Scientist: The target is an HTH arsR-type domain-containing protein from bacteria: MFLSFSFLKNKTAVIFKAFCDENRIRIIKLLRSGEKCACKLLEEINVTQPTLSHHMKILCDAEIVVGRKEGKWTHYSISEKGVEQAKECLQLLTARDDECENKSCCE

The starting design is an 80-residue minibinder: EEEEIIFDIEEFKEAIKELVALAEEEGEDIEDLVYYFYWYLEQNGLDDIELTEEQAKELIEAAKEDEEALEEKIQKILLN

Predicted starting complex, target first:
């Protein structure tokens, strides 16, 4: 981890930031058919290379997407592990207060 | 039939300006920007350009000032 800035950010916020952009959603949809390189993503999405690079970094920091460098090019794919973590994160975030181990305790 | 990535100062300048604008929109600080800039270089096959962290910060700060400052810094750092 360069610069250590990822250590200091809230994991939940990083994950939701990843989904909070129309282009990042489109990128995820494109990756449903399999691994793709950045050049292929540029053909499908009307954004510049700097903007695409920024989106991919956000998706990778959230662990929704993983990059695999092969030669000069990075190939991206959806991370099944990262998606499961995001699902769990959302569930924990929205779970009822269960200090009483069930919902009837608060009613 | 190797694709040659031709370095274009104007394109490089516009890329830095765009990354700065994106960082402002997303509330990212200068250390985030340095990291995004390195990521941009690597993802576009420009990692032969070896910038120190200090040089990257100088380019980012120049991009916030004006295009003349940015272009001068680019030429100084990259063209020696």
């Amino acid at each position: 981890m360069f610069l250590s800035f990822s250590f200091l950010k809230n994991k939940t916020a990083v994950i939701f930031k990843a989904f909070c952009d129309e282009n990042r959603i489109r990128i995820i949809k494109l990756l449903r058919s399999g691994e793709k390189c950045a050049c292929k993503l540029l053909e499908e999405i009307n954004v510049t290379q700097p903007t695409l690079s920024h989106h991919m970094k956000i998706l990778c920091d959230a662990e929704i997407v993983v990059g695999r460098k092969e030669g000069k090019w990075t190939h991206y794919s959806i991370s099944e592990k990262g998606v499961e973590q995001a699902k769990e994160c959302l569930q924990l975030l929205t779970a009822r207060d269960d200090e009483c181990e069930n919902k009837s305790c608060c009613e | 039939e190797e694709e040659e990535i031709i370095f274009d100062i104007e394109e490089f300048k516009e890329a830095i300006k765009e990354l700065v604008a994106l960082a402002e929109e997303e509330g990212e600080d200068i250390e985030d920007l340095v990291y995004y800039f390195y990521w941009y270089l690597e993802q576009n096959g420009l990692d032969d350009i070896e910038l120190t962290e200090e040089q990257a910060k100088e380019l980012i700060e120049a991009a916030k000032e004006d295009e003349e400052a940015l272009e001068e810094k680019i030429q100084k750092i990259l063209l020696n």

Nothing here is measured: the structures and the effects on binding all come from computer prediction.

Scientist: The first trial is E26W, in the binder's first helix. The starting design has no reliably modelled position on the target, so Glu26 has no known partners. Is this predicted to hurt or help binding?

Colleague: It hurts, by the prediction. The binder still finds no definite placement, so there are no contacts to explain why. We keep the starting design.

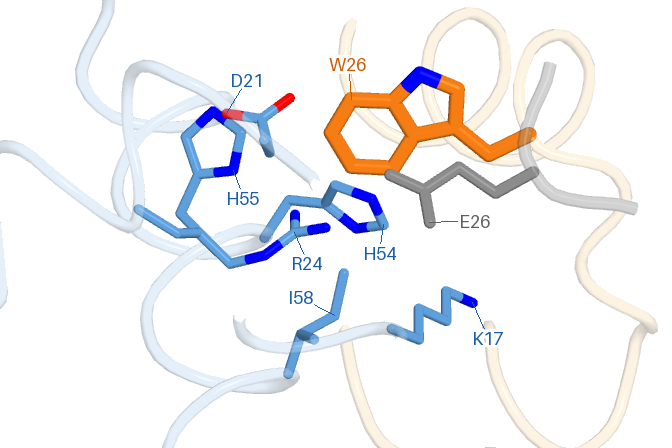
E26W near the target's Lys17, Arg24 and His54, with the old side chain gray, the new one orange and target residues blue. Dashes in these pictures mark polar contacts in a single prediction; the description keeps to bonds found in a majority of the models.

Scientist: Explain what W39F, in the second helix, does to modelled binding. Trp39 likewise has no assignable contacts.

Colleague: It enhances predicted binding, and this becomes the current lead. The binder now settles into place, with Phe39 against the target's Ser53, Met56, Lys57 and Tyr76. The smaller ring may fit a surface that the bulkier tryptophan cannot.

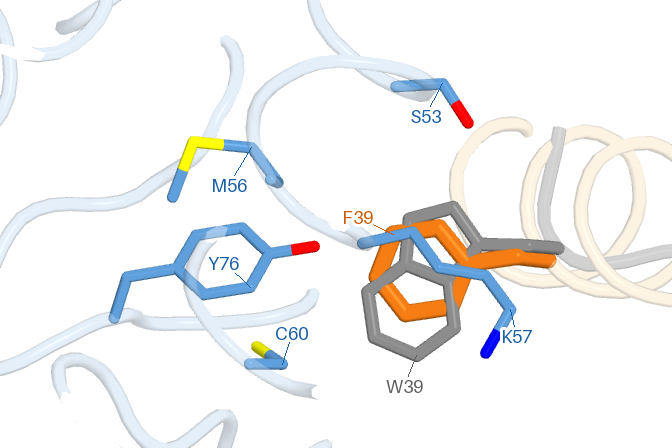
W39F with the target's Ser53, Met56, Lys57 and Tyr76.

Scientist: The binder's Tyr40 rests on the target's Gln49, Pro50 and Ser53, with a backbone hydrogen bond to that serine. What happens to predicted binding with Y40R?

Colleague: It gets much weaker, and the placement becomes uncertain again. Aromatic rings stack well on proline, and a flexible, charged arginine is probably a poor replacement. Tyr40 stays.

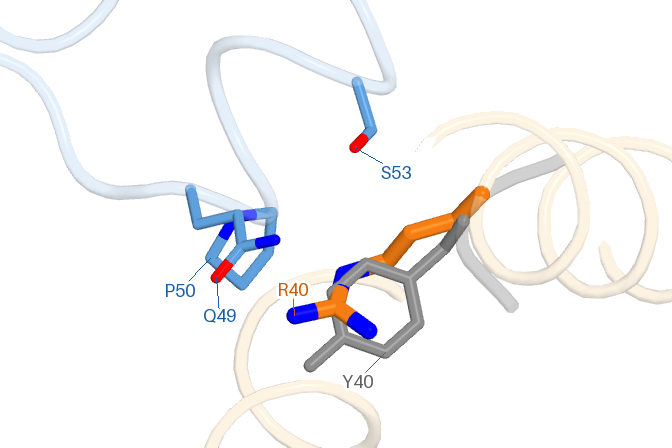
Y40R with the target's Gln49, Pro50 and Ser53.

Scientist: Glu53, in the binder's third helix, has no lasting contact with the target. Classify predicted binding after E53D as increased, decreased or unchanged.

Colleague: Essentially unchanged. Asp53 makes no lasting contact either, so shortening this acid seems to matter little. It isn't adopted.

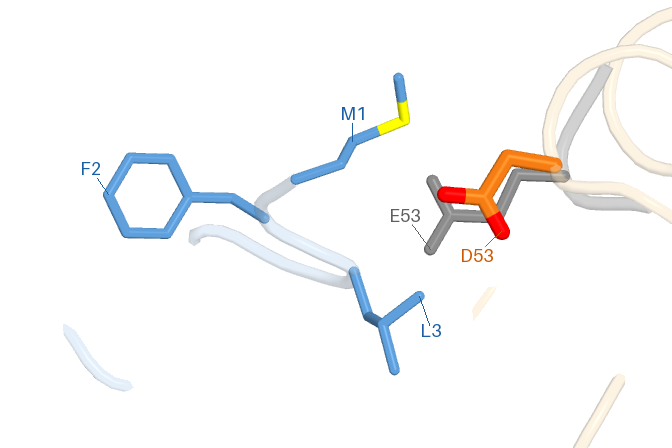
E53D with the target's Met1, Phe2 and Leu3.

Scientist: D32S/Y36R/E42H alters the second helix. Asp32 forms a salt bridge with the target's Lys9, Tyr36 lies against His54, Lys57 and Ile58, and Glu42 grazes Lys69 and Lys72. Does the model say this hurts or helps?

Colleague: It hurts predicted binding, and no dependable binding arrangement remains. Removing acids and adding arginine beside target lysines could be unfavorable, as could losing the tyrosine ring, but these effects can't be separated. All three are dropped.

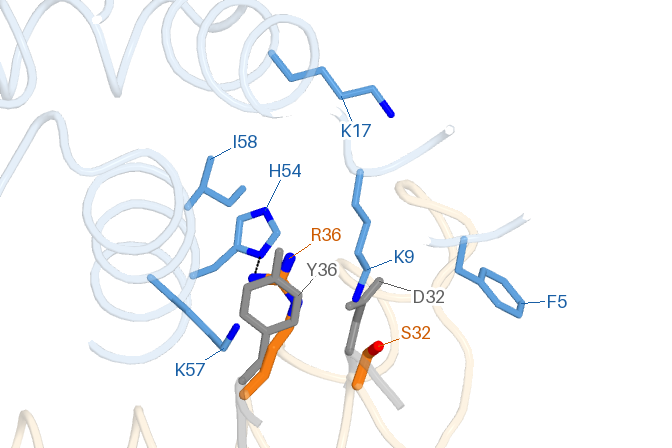
Y36R and D32S with the target's Lys9, His54, Lys57 and Ile58.

Scientist: What does D32I alone do to computed binding? It replaces that same partner of the target's Lys9.

Colleague: It impairs it, leaving the binder without a clear placement. Isoleucine cannot pair with the lysine's charge, which suggests the salt bridge is useful. We retain Asp32.

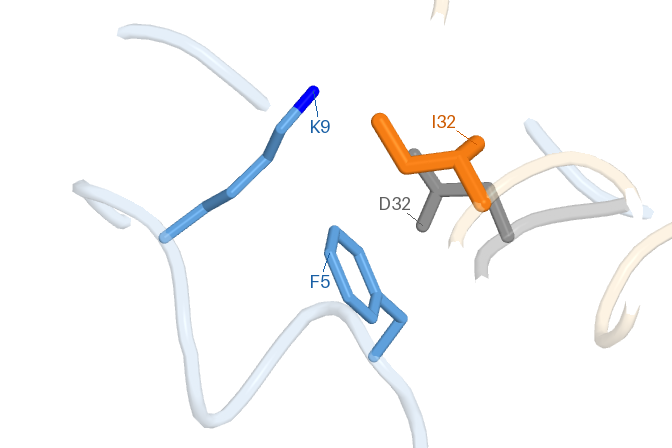
D32I with the target's Phe5 and Lys9.

Scientist: Glu18, in the first helix, hydrogen-bonds to the target's Thr48 and Thr51 and sits against Thr48 and Pro50. What is expected if we go with E18D?

Colleague: Predicted binding gets weaker, and the model can no longer place the binder reliably. Aspartate keeps the charge but is one carbon shorter, so in this design it may struggle to reach the threonines. Glu18 stays.

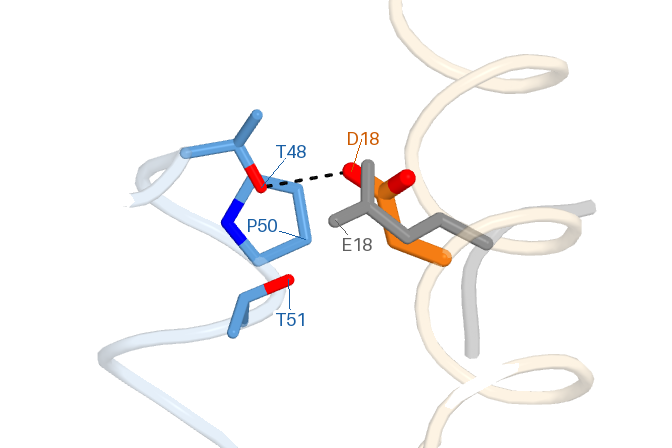
E18D with the target's Thr48, Pro50 and Thr51.

Scientist: How would you classify the predicted effect of E18H, replacing the same threonine-binding glutamate?

Colleague: Binding is sharply decreased in the model, again with no settled arrangement. Histidine can form hydrogen bonds, but its ring probably cannot mimic a carboxylate accepting them from these hydroxyls. It's discarded.

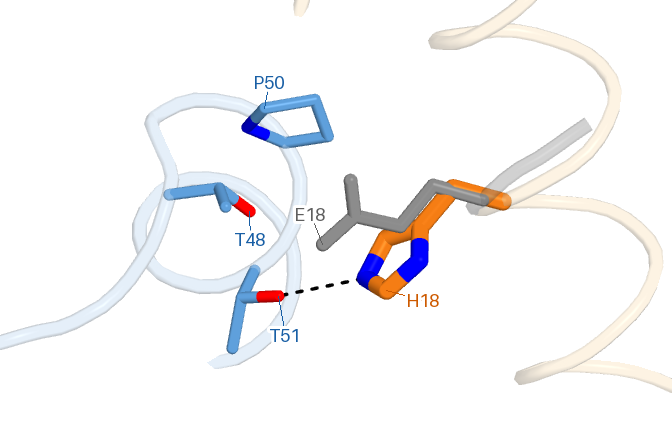
E18H with the target's Thr48, Pro50 and Thr51.

Scientist: Phe12, also in the first helix, makes no consistent target contact. Does F12I hurt or help predicted binding?

Colleague: It helps, and joins Phe39 in the current lead. Ile12 has no consistent target contact either, so the interface doesn't explain the gain. A change in the binder's own packing is one possibility.

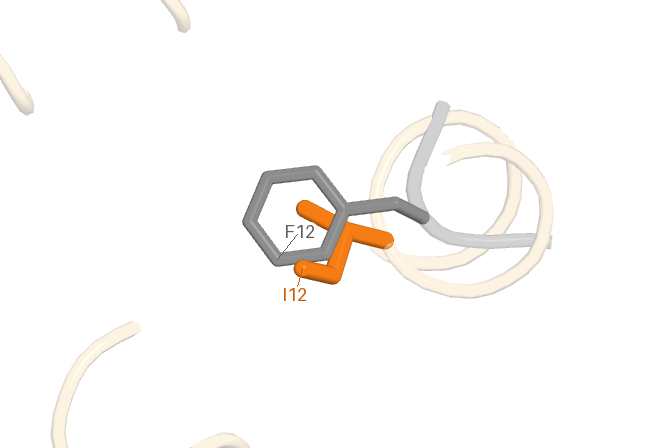
F12I, with no target residue near enough to be drawn.

Scientist: Explain what E11H/L19H/E28R does in the model. The binder's Glu11 brushes the target's Gln49, and Leu19 lightly meets Pro50 and His54. Glu28, in a loop, makes a salt bridge to Lys17 and a hydrogen bond to His54.

Colleague: It impairs predicted binding. His11 has no regular partner, His19 lies on Pro50, and Arg28 rests on Ile58 without the glutamate's polar contacts. Reversing the charge near Lys17 is a plausible cause, though it isn't isolated. None is kept.

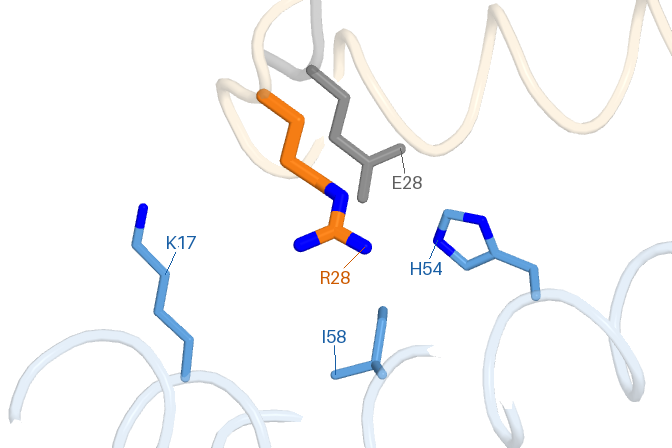
E28R with the target's Lys17, His54 and Ile58.

Scientist: And what happens with E11Q alone, given Glu11's faint contact with the target's Gln49?

Colleague: Nothing really; predicted binding is roughly unchanged. Gln11 loses that contact, while elsewhere the binder's Glu42 gains a backbone hydrogen bond to the target's Lys69. The charge at position 11 looks dispensable, but the current lead stands.

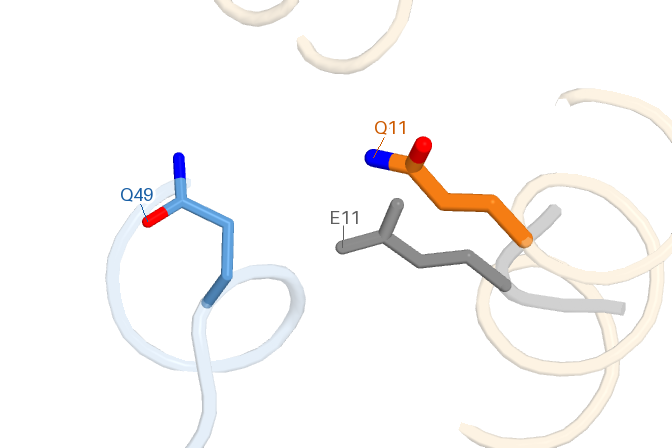
E11Q with the target's Gln49.

Scientist: Classify E26D/E28D/Y40W. Glu26 now has salt bridges to the target's Lys17 and Arg24, and sits near the like-charged Asp21. Glu28 engages Lys17 and His54, and Tyr40 lies on Pro50 and Ser53.

Colleague: Predicted binding is increased, and all three enter the current lead. Asp26 only skims Lys17, His54 and Ile58, while Asp28 keeps the Lys17 salt bridge. Trp40 covers Pro50 and hydrogen-bonds to Gln49. That bond or less repulsion from Asp21 might contribute, but no single substitution can take the credit.

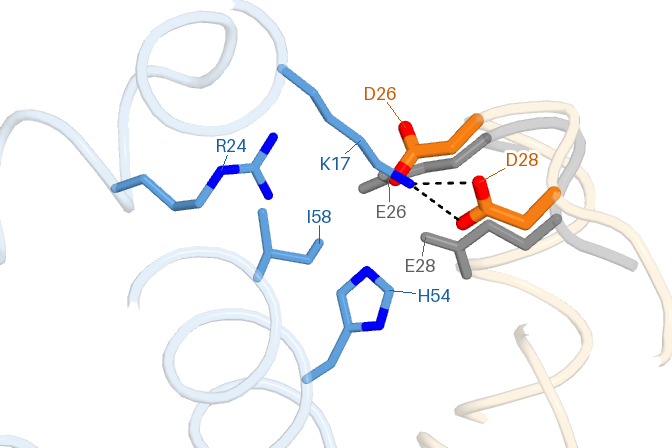
E26D and E28D with the target's Lys17, Arg24, His54 and Ile58.

Scientist: In D29F/F39E/E53M, the binder's Asp29, in the loop, and Glu53 have no persistent target contacts, whereas Phe39 sits on the target's Ser53, Met56 and Lys57. Does it hurt or help computed binding?

Colleague: It hurts badly, and the predicted placement dissolves. I suspect the exchange of a well-packed ring for a charge beside Met56, although the other substitutions could contribute. The set is rejected.

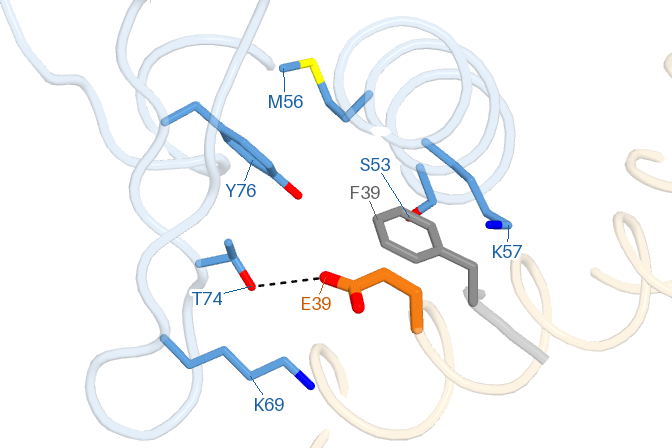
F39E with the target's Ser53, Met56, Lys57 and Tyr76.

Scientist: What does D26N do to predicted binding? Asp26 is only in light contact with the target's Lys17, His54 and Ile58.

Colleague: It impairs it severely. Asn26 hydrogen-bonds to His54, but the binder's Tyr36 loses a hydrogen bond to Lys17. Since the two side chains are nearly the same size, the negative charge probably matters near this basic patch, even without a close salt bridge. Asp26 stays.

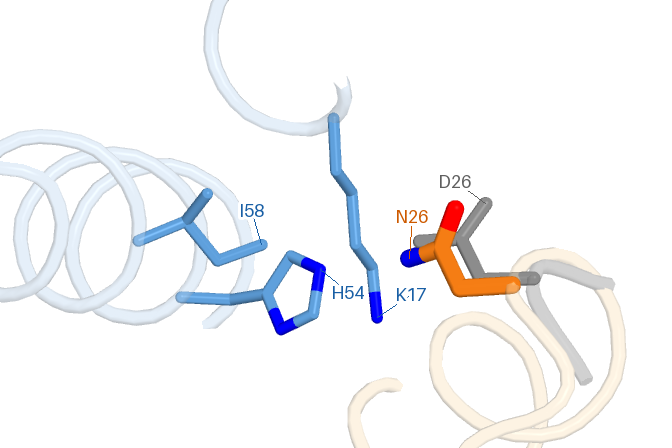
D26N with the target's Lys17, His54 and Ile58.

Scientist: What happens with D26S/Y36L/E53D? Asp26 has those light contacts, and Glu53 has no regular ones. Tyr36 hydrogen-bonds to the target's Lys17 and lies against His54, Lys57 and Ile58.

Colleague: Modelled binding gets far weaker, with no trustworthy placement. E53D was neutral earlier, so the likelier causes are the lost charge at 26 and the lost ring and hydroxyl at 36, in unknown proportion. We keep none of them.

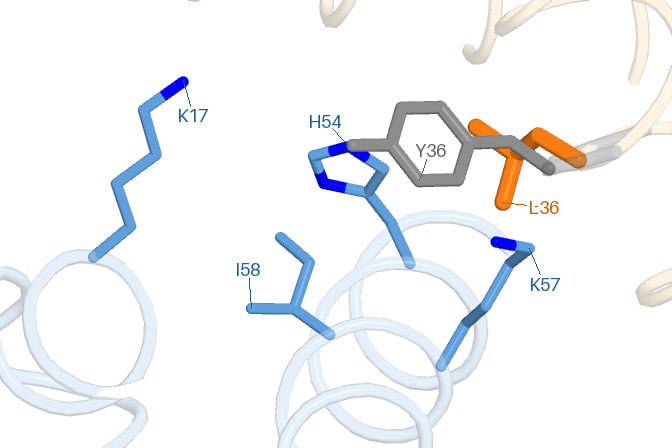
Y36L with the target's Lys17, His54, Lys57 and Ile58.

Scientist: Classify E31F/F39D/N44L, all in the second helix. Glu31 has no stable target contact, Phe39 covers the target's Ser53, Met56 and Lys57, and Asn44 hydrogen-bonds to Gln49.

Colleague: Predicted binding is greatly decreased, and the binder has no clear position. An acid again replaces the ring at 39, and leucine cannot make asparagine's side-chain hydrogen bonds. Either could be costly, and Phe31 can't be excluded. The current lead is unchanged.

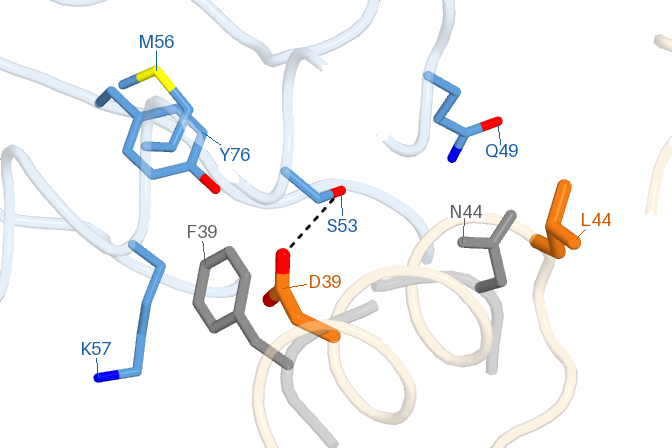
F39D and N44L with the target's Gln49, Ser53, Met56 and Lys57.

Scientist: Does E18L hurt or help in the model? Glu18 still bonds to the target's Thr48 and Thr51 and contacts Pro50.

Colleague: It hurts predicted binding greatly. Leu18 still nestles against Thr48 and Pro50, but the hydrogen bonds are gone. Filling the space is apparently not enough without a suitable polar group, so Glu18 remains.

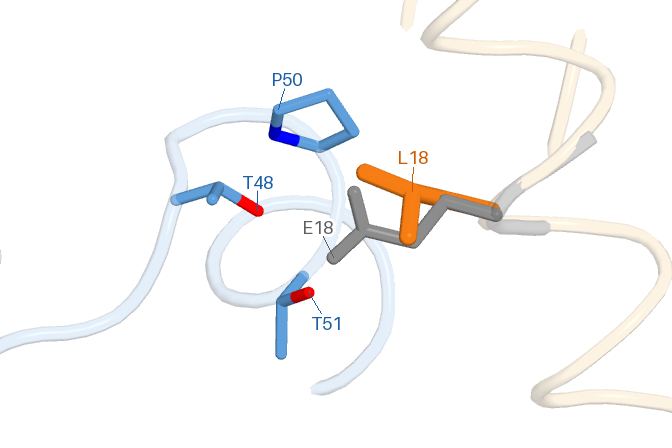
E18L with the target's Thr48, Pro50 and Thr51.

Scientist: Leu22, in the first helix, presses against the target's Thr51 and His54. Explain what L22A does to computed binding.

Colleague: It enhances it, and goes into the current lead. Ala22 touches just His54, but the binder's Leu19 now packs against Pro50, and Asp26 gains a salt bridge to Arg24, despite coming close to Asp21. The smaller side chain may let the helix settle closer to the target.

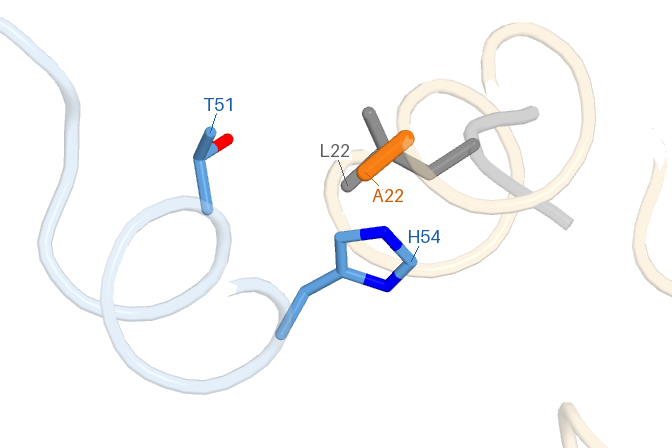
L22A with the target's Thr51 and His54.

Scientist: What happens if we go with E18D on this background? Glu18 keeps its hydrogen bonds to the target's Thr48 and Thr51, and its packing against Thr48 and Pro50.

Colleague: Predicted binding stays about the same. Asp18 retains the packing and the Thr48 bond, though not the one to Thr51. This substitution was unfavorable earlier, so perhaps the improved surrounding interface now tolerates a shorter acid. It isn't carried forward.

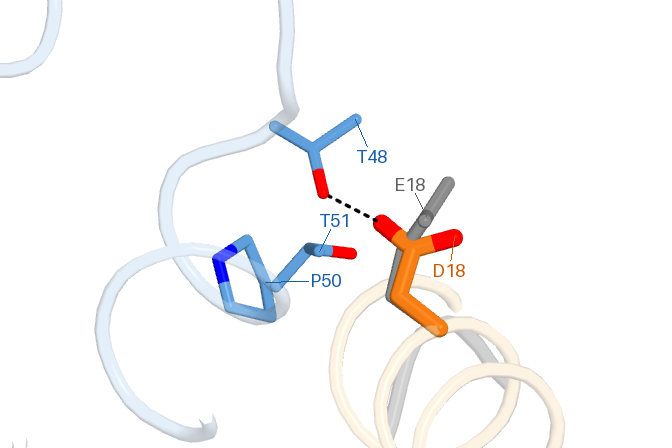
E18D on the Ala22 background, with the target's Thr48, Pro50 and Thr51.

Scientist: Which design comes out best overall?

Colleague: The one carrying F12I/L22A/E26D/E28D/W39F/Y40W. It is predicted to bind far better than the starting design, with a confidently modelled interface.

Its sequence is: EEEEIIFDIEEIKEAIKELVAAAEEDGDDIEDLVYYFYFWLEQNGLDDIELTEEQAKELIEAAKEDEEALEEKIQKILLN

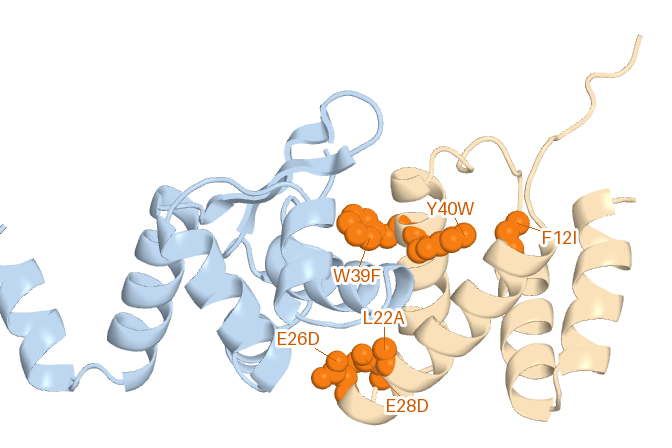
The final complex, with the target pale blue, the binder pale orange and side chains that differ from the start as orange spheres.

Scientist: So what does this target want from a binder?

Colleague: The predictions favor two helices laid against the target's helical stretch from Gln49 to Ile58. One supplies aromatic side chains: Tyr36 against His54, Lys57 and Ile58, Phe39 against Ser53 and Lys57, and tryptophan or tyrosine at 40 over Pro50. The other supplies an acid at 18 for Thr48 and Thr51, with glutamate the safer choice, a small residue at 22 facing His54, and Ala15 and Leu19 against Pro50.

Around these, the favored design pairs acids with the target's basic residues: Asp26 with Arg24, Asp28 with Lys17 and Asp32 with Lys9. The binder's Gln43 hydrogen-bonds to the target's Thr74 and Tyr76, Asn44 to Gln49, and Glu42 through a backbone bond to Lys69, though none of those three is tested alone.

The predictions argue against removing the charge at 18, 26 or 32, against excess bulk at 22 or 39, and against arginine at 40. With less certainty, because the substitutions come in groups, they also disfavor a positive charge at 28, an acid at 39 and loss of the tyrosine at 36.